# Mutating a minibinder against UPF0310 protein MTUNDRAET4_1527

Target, UPF0310 protein MTUNDRAET4_1527 from Hyphomicrobiales: MTRYWIGVASRDHVKAAETGGFCQFCHGREARVRKLSAGDGVVYYSPRERMGEGALIRAFTAIGRVRPGTACHAEQSGCFHPWRRDIDYQPTKEAPITPLLGQLSFSRENQNWGWLMRQGFFEITQADFDTIAIAMEYRFPSQQSINSQTNGAIPTEIG

Starting minibinder: MSIPERILEKLSAKGIIPADYSDLREELERAMRSPSALFEFLARVADRRSPESEGAFEFLRFLDYMAFFHPGASLEEFVRKVLKYLSQ

Modelled complex:
């Protein structure tokens, strides 16, 4: 069963991770990254442009699907080796969270939704992922079903 | 004030460690032998507090930022960036 997740990082971190095609969690605990399964939906929320400074962003800034494979330790020279998982990011519009707060199940009757964001990584419902994805103009893979174009029916425009 | 004490005082002020942090000085002093050891100490104490503290959770995100953008930081560089962050 496909699961859906929010990760939290500054916008500059998210943009670099998007360019690199992965997500990363600083605690180094494999357990968080190991919860991700291929095909899972991941969306990043960014409170600010940079860590501890810069403009308030308060927006969903990247969205994608977990690629096949497993979590890996970043294998590079240096002293900090975080855990990473490859993500197939889709180029999308950023979406401010404020207009969505009344629609999302984790926030619409919960004024403590900021606590979830402070955790930096948490599971959400498919309905919440879809709400965010629509706001970000994410193109859903299943909406390109070949069957919709080849059923032999003549489309009728209404409107 | 020594660098370890400055770090502990600022961590406590941000709610990243308990107000009574007397047990942490020796552990931090041992950890200040390398960037890796310091990173693991800071991540561990912040993770322990993060369910109860916005400051601890934000600090974990700072540590992820450090690991992402400064993976080869020297101990001196890492300490300087930690103290700068904690002084905001």
């Amino acid at each position: 069963m496909t699961r859906y997740w929010i990760g939290v990082a500054s916008r500059d971190h998210v943009k670099a991770a998007e360019t690199g095609g992965f997500c990363q969690f600083c605690h180094g605990r494999e357990a968080r990254v190991r919860k991700l399964s291929a095909g899972d939906g991941v969306v990043y929320y960014s409170p600010r442009e940079r860590m501890g400074e810069g403009a308030l962003i308060r927006a969903f800034t990247a969205i994608g699907r977990v690629r096949p494979g497993t979590a890996c330790h970043a294998e590079q020279s240096g002293c900090f080796h975080p855990w990473r998982r490859d993500i197939d990011y889709q180029p999308t519009k950023e979406a401010p969270i404020t207009p969505l707060l009344g629609q999302l199940s984790f926030s619409r009757e919960n004024q403590n939704w900021g606590w979830l964001m402070r955790q930096g990584f948490f599971e959400i419902t498919q309905a919440d992922f879809d709400t965010i994805a629509i706001a970000m103009e994410y193109r859903f893979p299943s909406q390109q079903s070949i069957n919709s174009q080849t059923n032999g029916a003549i489309p009728t425009e209404i409107g | 004030m020594s660098i370890p004490e400055r770090i502990l005082e600022k961590l406590s002020a941000k709610g990243i460690i308990p107000a009574d942090y007397s047990d942490l000085r020796e552990e931090l002093e041992r950890a200040m032998r390398s960037p890796s050891a310091l990173f693991e100490f800071l991540a561990r104490v912040a993770d322990r507090r993060s369910p109860e503290s916005e400051g601890a959770f934000e600090f974990l995100r700072f540590l992820d930022y450090m690991a992402f953008f400064h993976p080869g930081a020297s101990l001196e560089e890492f300490v300087r960036k930690v103290l700068k962050y904690l002084s905001q």

All structures and binding outcomes here were predicted by computation, and none was measured in an assay.

## Step 1: p.Tyr65Glu and p.Phe68Gly

In binder helix 4, Tyr65 hydrogen-bonded to target Asp12 and touched Met51, while Phe68 lay against target His13, Ala16, Ala17, Phe22 and Gln24. The mutations were predicted to be deleterious, so the starting design remained the parent sequence. No reliable binding mode emerged. Glycine probably left the patch under residue 68 bare and loosened the helix.

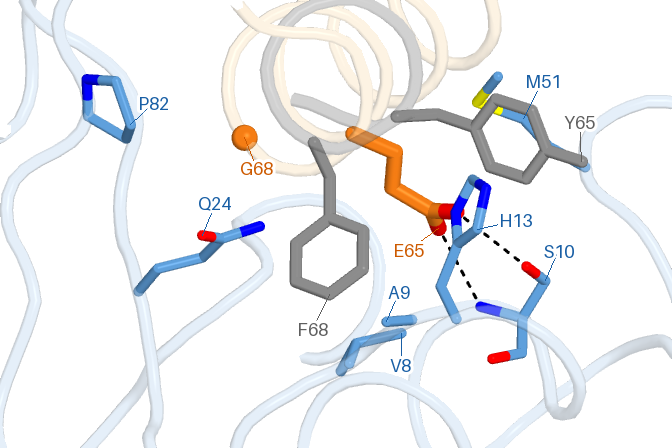
Mutations p.Tyr65Glu and p.Phe68Gly near target His13, Gln24 and Met51, with old side chains gray, new ones orange and target residues blue. Dashes in these pictures mark polar contacts in a single prediction; the text counts only contacts that most of the models share.

## Step 2: p.Glu54Gln and p.Arg61Tyr

Also in helix 4, Glu54 touched target Arg118, and Arg61 rested on target Val8 and Met51. Predicted affinity decreased, and the pair was dropped. The binder's placement became uncertain, perhaps because a rigid ring fitted poorly at 61 or a helpful charge near Arg118 was gone.

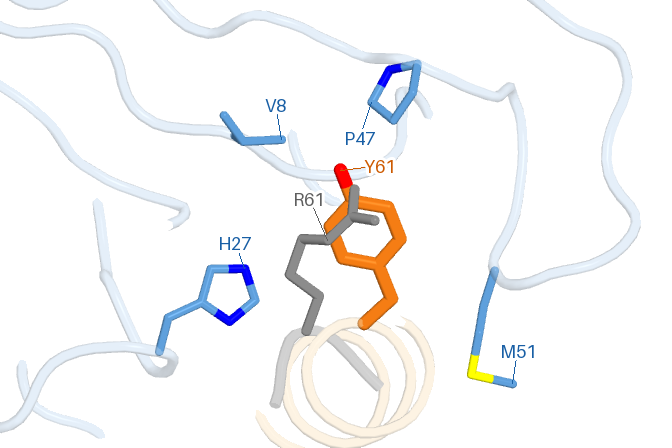
Mutation p.Arg61Tyr with target Val8, Pro47 and Met51.

## Step 3: p.Pro51Leu and p.Gln88Leu

Binder Pro51, in helix 3, grazed target Trp115, and the terminal Gln88 grazed target Gly52. These mutations were predicted to destabilize the complex and were discarded. The model gave no dependable pose, a result that such marginal contacts did not explain.

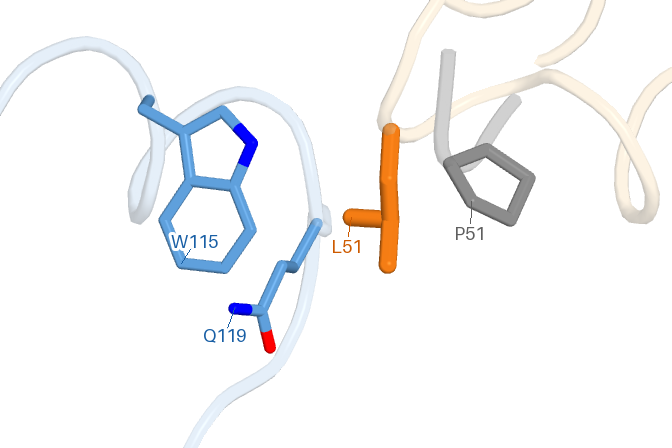
Mutation p.Pro51Leu with target Trp115 and Gln119.

## Step 4: p.Ser36Asn and p.Glu52Met

In helix 3, Ser36 hydrogen-bonded to the backbone of target Cys79, while Glu52 had no stable partner. The pair was predicted to be neutral, and the parent sequence stayed. Asn36 touched Cys79 without the bond, and Met52 only brushed target Trp115, suggesting that the bond was dispensable.

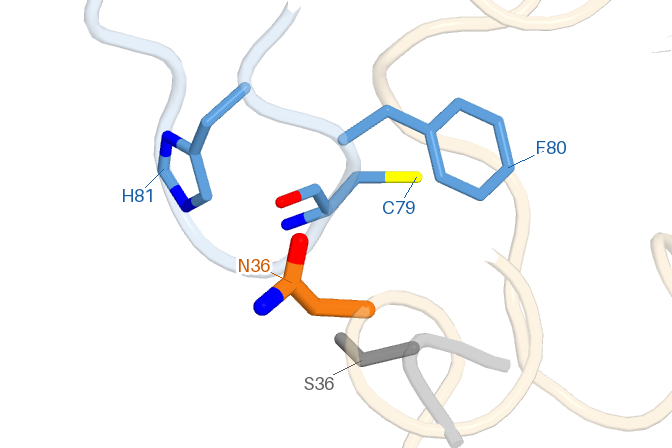
Mutation p.Ser36Asn with target Cys79, Phe80 and His81.

## Step 5: p.Phe68Met and p.Gly72Asn

Binder Phe68 covered the target patch around Ala16 and Phe22, and Gly72, in the following loop, skimmed target Gly78 and Cys79. Predicted affinity increased greatly, and both mutations entered the parent sequence.

Met68 retained target His13, Ala16, Ala17 and Phe22, while Asn72 hydrogen-bonded to the Gly78 backbone. Binder Asp64 lost its contacts with target Cys26, and binder Phe62 eased away from target Met51. A flexible hydrophobic side chain may have seated more easily, or the new bond may have secured the loop.

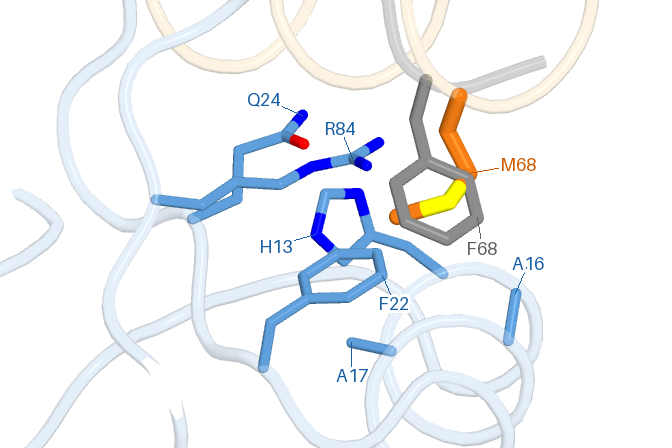
Mutation p.Phe68Met with target His13, Ala16, Ala17, Phe22 and Gln24.

## Step 6: p.Phe57Leu and p.Asp64Thr

In helix 4, Phe57 contacted target Arg32, Arg118 and Gln119, while Asp64 hydrogen-bonded to target His27 and, through its backbone, Gln24. The mutations were predicted to be deleterious and were not kept. Leu57 reached only Gln119, and Thr64 touched target His13 and Gln24 without hydrogen bonding. A new bond from binder Arg61 to the target Arg118 backbone apparently could not compensate.

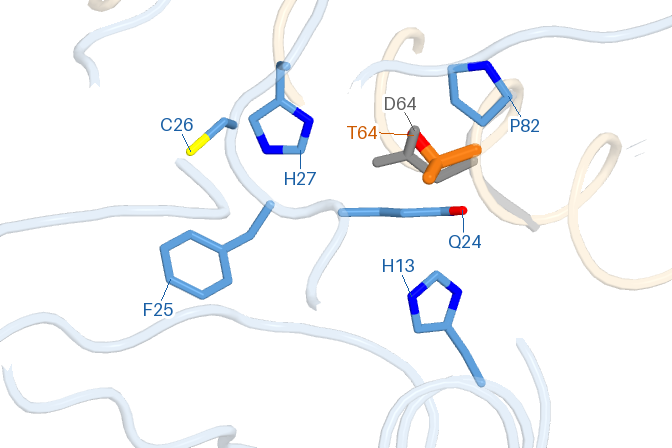
Mutation p.Asp64Thr with target His13, Gln24 and His27.

## Step 7: p.Phe57Asn and p.Phe69Tyr

Binder Phe57 lay by target Arg118, and Phe69, at the end of helix 4, met target Asp12, His13 and Ala16. Predicted affinity fell sharply, leaving the parent sequence unchanged. No convincing complex was modelled. Small, polar asparagine probably could not replace a broad ring, and the added hydroxyl at 69 may have lacked room.

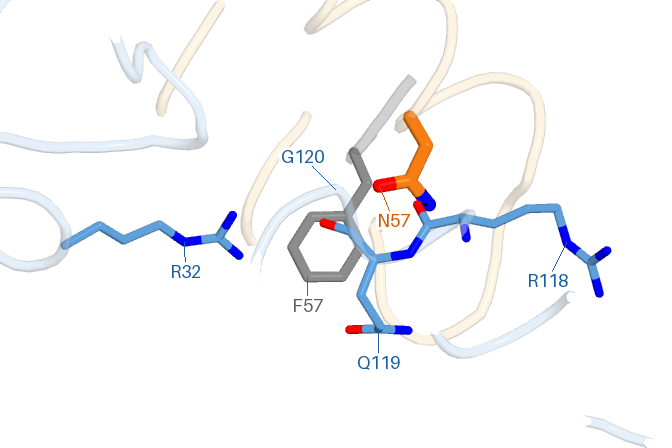
Mutation p.Phe57Asn with target Arg32, Arg118 and Gln119.

## Step 8: p.Asp47Trp and p.Met68Gln

Asp47, in helix 3, formed a salt bridge with target Arg29, and binder Met68 covered the target's Ala16 patch. The pair was predicted to destabilize the complex severely and was rejected. The pose was unreliable. Tryptophan could not pair with arginine's charge, and glutamine, though similar to methionine in size, probably brought unwelcome polarity to a largely nonpolar surface.

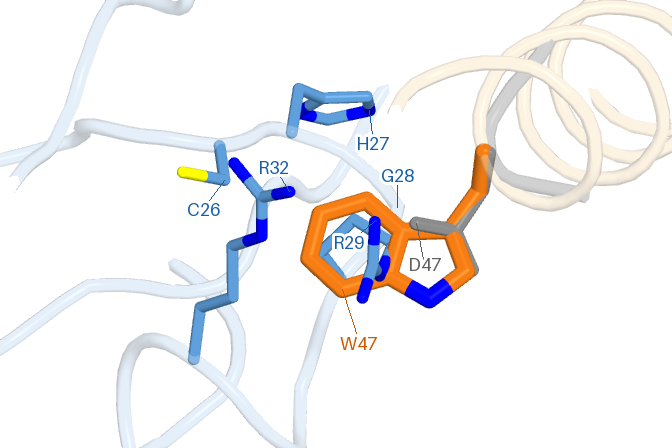
Mutation p.Asp47Trp, overlaid on the earlier design's pose, with target His27, Arg29 and Arg32.

## Step 9: p.Glu58Asp and p.Ala67Leu

Within helix 4, Glu58 lightly touched target Met51 and Arg118, and Ala67 sat against target Pro82. The mutations were predicted to be strongly deleterious and were dropped. Asp58 brushed only Met51. Leu67 reached target Phe80 as well as Pro82, but binder Met66 and Ala73 lost Phe80, suggesting that the larger side chain displaced its neighbours.

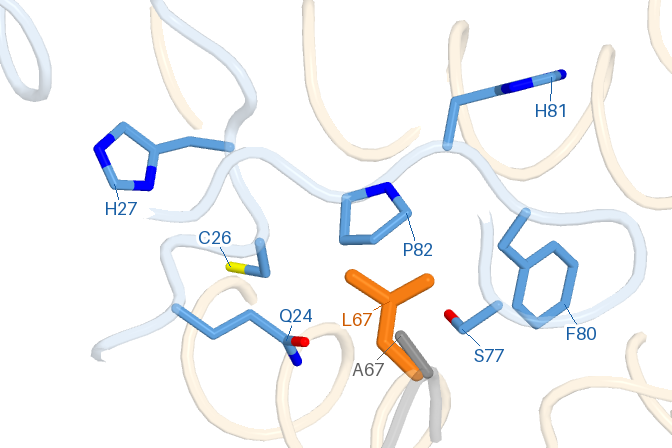
Mutation p.Ala67Leu with target Phe80, His81 and Pro82.

## Step 10: p.Arg61Gln and p.Phe62Asp

Binder Arg61 rested on target Val8 and Met51, and its neighbour Phe62 grazed Met51. Predicted affinity decreased steeply, so neither mutation was kept.

Gln61 hydrogen-bonded to the Val8 backbone, Asp62 met Met51, and binder Ser50 and Pro51 gained bonds to target Arg118. However, binder Tyr65 lost its bond to target Asp12, and other helix 4 contacts slipped. Polar groups may have suited this hydrophobic surface poorly, or Phe62 may have supported the binder's own fold.

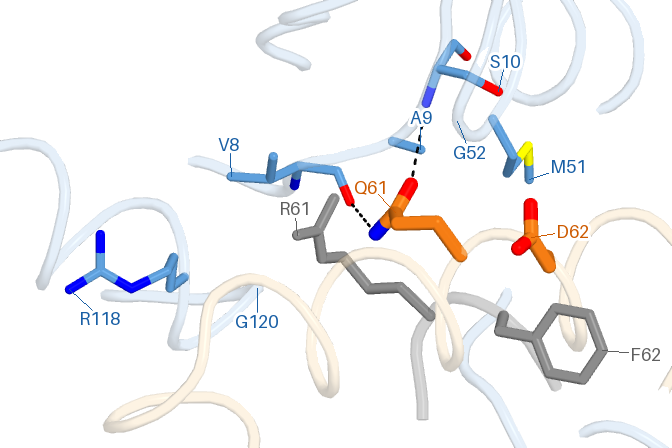
Mutations p.Arg61Gln and p.Phe62Asp with target Val8, Ala9 and Met51.

## Step 11: p.Phe62Asp and p.Tyr65Pro

Binder Phe62 and Tyr65 both bordered target Met51, with Tyr65 also bonded to target Asp12. This pair was predicted to destabilize the complex greatly and was discarded. No trustworthy pose resulted. Proline lacks the backbone hydrogen that a helix needs and probably distorted helix 4, while Asp62 again removed a hydrophobic ring.

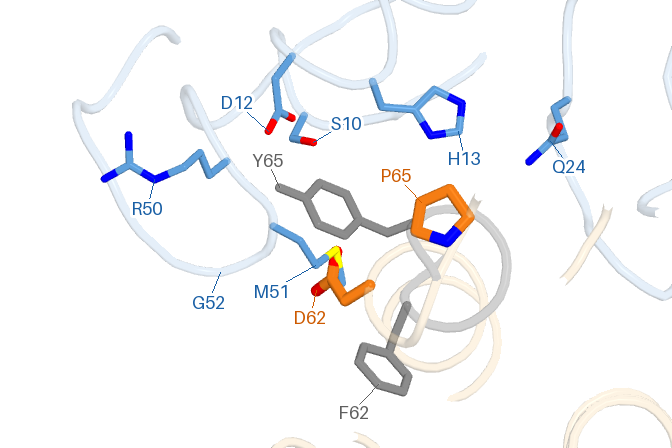
Mutations p.Tyr65Pro and p.Phe62Asp, overlaid on the earlier design's pose, with target Asp12, His13 and Met51.

## Step 12: p.Tyr65Val and p.Phe78Tyr

Binder Tyr65 spanned target Asp12 and Met51, while Phe78, in helix 5, touched target Phe80. A large decrease in affinity was predicted, and the parent sequence stood. The binder could not be placed reliably. Valine offers no side-chain hydrogen bond and favors helices less, and a hydroxyl at 78 may have disturbed nonpolar packing.

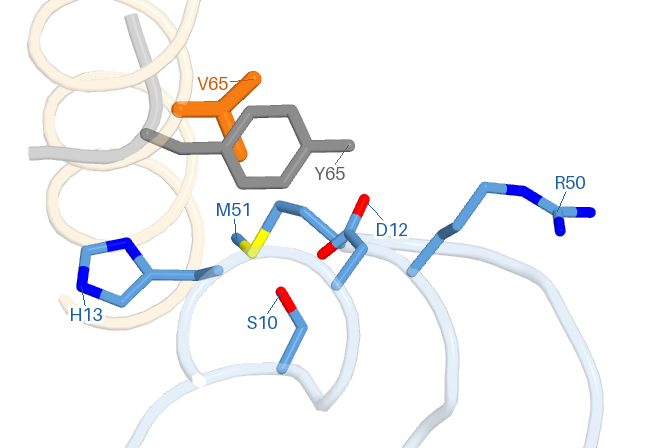
Mutation p.Tyr65Val with target Ser10, Asp12 and Met51.

## Step 13: p.Asp47Gly and p.Tyr65Lys

Binder Asp47 paired with target Arg29, and binder Tyr65 with target Asp12. The mutations were predicted to be highly deleterious and were not retained. The binding mode was unresolved. Glycine removed the salt-bridging group, and although lysine might have paired with Asp12, nearby target Arg50 could have repelled it.

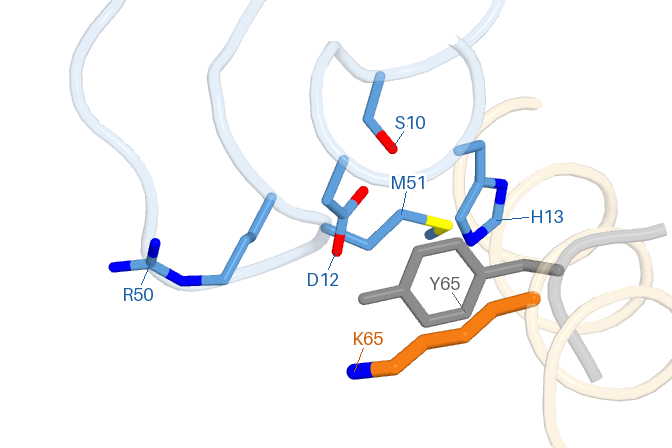
Mutation p.Tyr65Lys with target Asp12, His13 and Arg50.

## Step 14: p.Asp64Glu and p.Tyr65Phe

Binder Asp64 hydrogen-bonded to target Gln24 and His27, and Tyr65 to target Asp12. Predicted affinity dropped markedly, and the pair was rejected. Glu64 touched only target Cys26, Phe65 touched only target His13, and binder Phe69 lost Asp12. Despite new packing elsewhere, these conservative mutations erased the hydrogen bonds at both positions, probably costing helix 4 its polar anchors.

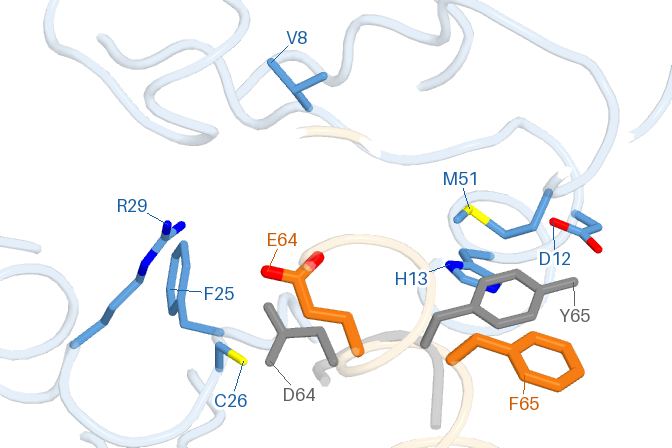
Mutations p.Asp64Glu and p.Tyr65Phe with target Asp12, His13 and Cys26.

## Step 15: p.Pro51Tyr and p.Arg61Leu

Binder Pro51 had no steady contact in this parent sequence, and Arg61 lay on target Val8 and Met51. The mutations were predicted to be beneficial, and both were carried forward.

Tyr51 leaned on target Arg118 and Gln119, its backbone bonding to Arg118. Leu61 added target Pro47 to Val8 and Met51. Binder Phe39 and Phe57 gained target Cys26 and Val8, respectively, while binder Asp64 loosened from target Gln24 and His27. Leucine plausibly fitted this hydrophobic cluster better than charged, polar or aromatic residues, though Tyr51 may have contributed too.

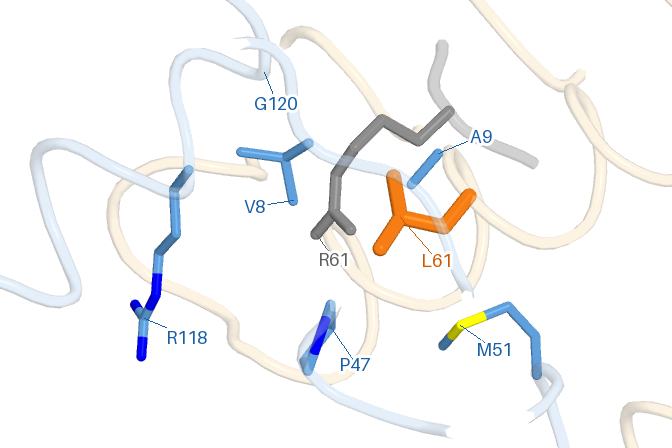
Mutation p.Arg61Leu with target Val8, Pro47 and Met51.

## Step 16: p.Ile16Val and p.Tyr65Asp

Ile16, in a binder loop, had no stable target contact, and Tyr65 now touched target Asp12 without a hydrogen bond. The pair was predicted to stabilize the complex and joined the parent sequence.

Val16 still had no steady partner, but Asp65 hydrogen-bonded to target Ser10 and the Met51 backbone. Binder Asp64 gained a backbone bond to target His13, while binder Glu58 lost a salt bridge to target Arg48. A short carboxylate probably suited these polar groups. The earlier replacements at 65 differed in length or chemistry, though each had a companion mutation and another parent sequence.

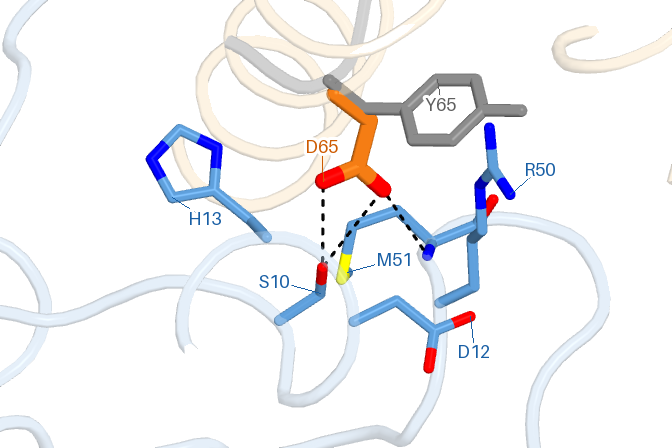
Mutation p.Tyr65Asp with target Ser10, Asp12 and Met51.

## Step 17: p.Phe57Glu and p.Asp64His

Binder Phe57 now nestled among target Val8, Met117, Arg118 and Gly120, while Asp64 touched target Cys26 and bonded through its backbone to His13. Predicted affinity decreased drastically, and neither mutation was kept. No credible pose remained. Glutamate probably put charge into a site suited to a ring, and histidine may have crowded position 64.

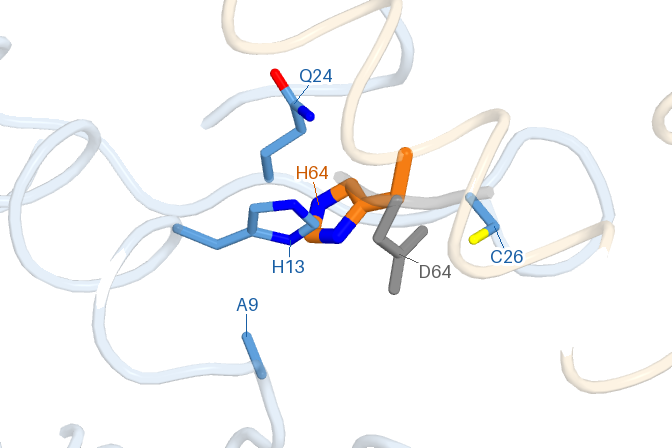
Mutation p.Asp64His with target His13, Gln24 and Cys26.

## Step 18: p.Met68Phe and p.Tyr85Ser

Binder Met68 contacted target His13, Ala16, Ala17, Phe22 and Gln24, while Tyr85, in helix 5, covered target Met51 and Gly52. The mutations were predicted to be deleterious and were dropped. Phe68 touched the same residues as methionine, but Ser85 only grazed Gly52, and binder Asp64 lost its bond to His13. The missing tyrosine ring was a plausible cause, although the stiffer Phe68 could also have shifted the helix.

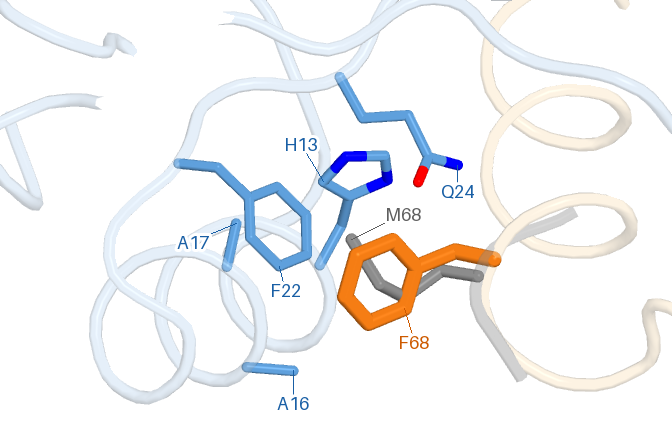
Mutation p.Met68Phe with target His13, Ala16, Ala17, Phe22 and Gln24.

## The final design

The best design came from step 16 and carried p.Ile16Val, p.Pro51Tyr, p.Arg61Leu, p.Tyr65Asp, p.Phe68Met and p.Gly72Asn. Its interface was confidently modelled, and its predicted affinity was far above that of the start.

Final sequence: MSIPERILEKLSAKGVIPADYSDLREELERAMRSPSALFEFLARVADRRSYESEGAFEFLLFLDDMAMFHPNASLEEFVRKVLKYLSQ

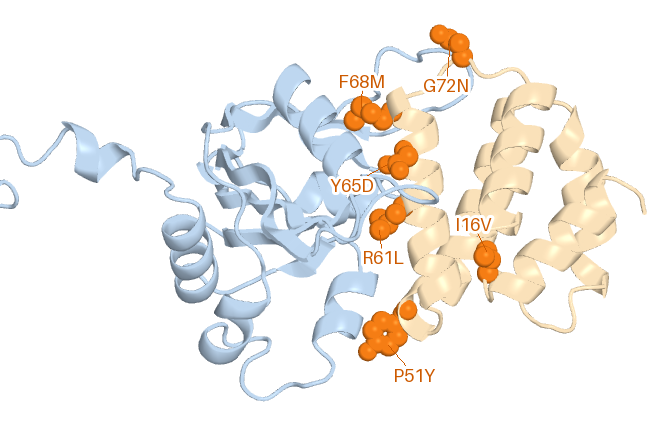
The final complex, with the target pale blue, the binder pale orange and side chains that differ from the start as orange spheres.

## What this target wants

The predictions favored an interface centred on binder helix 4, although paired mutations left each residue's share uncertain. Its nonpolar positions were best filled by an aromatic ring at 57 against target Val8 and Arg118, leucine at 61 against target Val8, Pro47 and Met51, and methionine at 68 with phenylalanine at 69 around target His13 and Ala16. Between them, the predictions favored short aspartates at 64 and 65, the latter bonding to target Ser10 and the Met51 backbone.

Around this helix, the favored design had Asp47 paired with target Arg29, Tyr51 beside target Arg118, Asn72 bonded to target Gly78, and Tyr85 over target Met51 and Gly52. Binder Phe39, Met66, Ala67 and Phe78 surrounded target Phe80.

The predictions argued against small polar or acidic residues at 57, aspartate at 62, glycine or glutamine at 68, extra bulk at 67, added hydroxyls at 69 or 78, proline within helix 4, and loss of the acid at 47.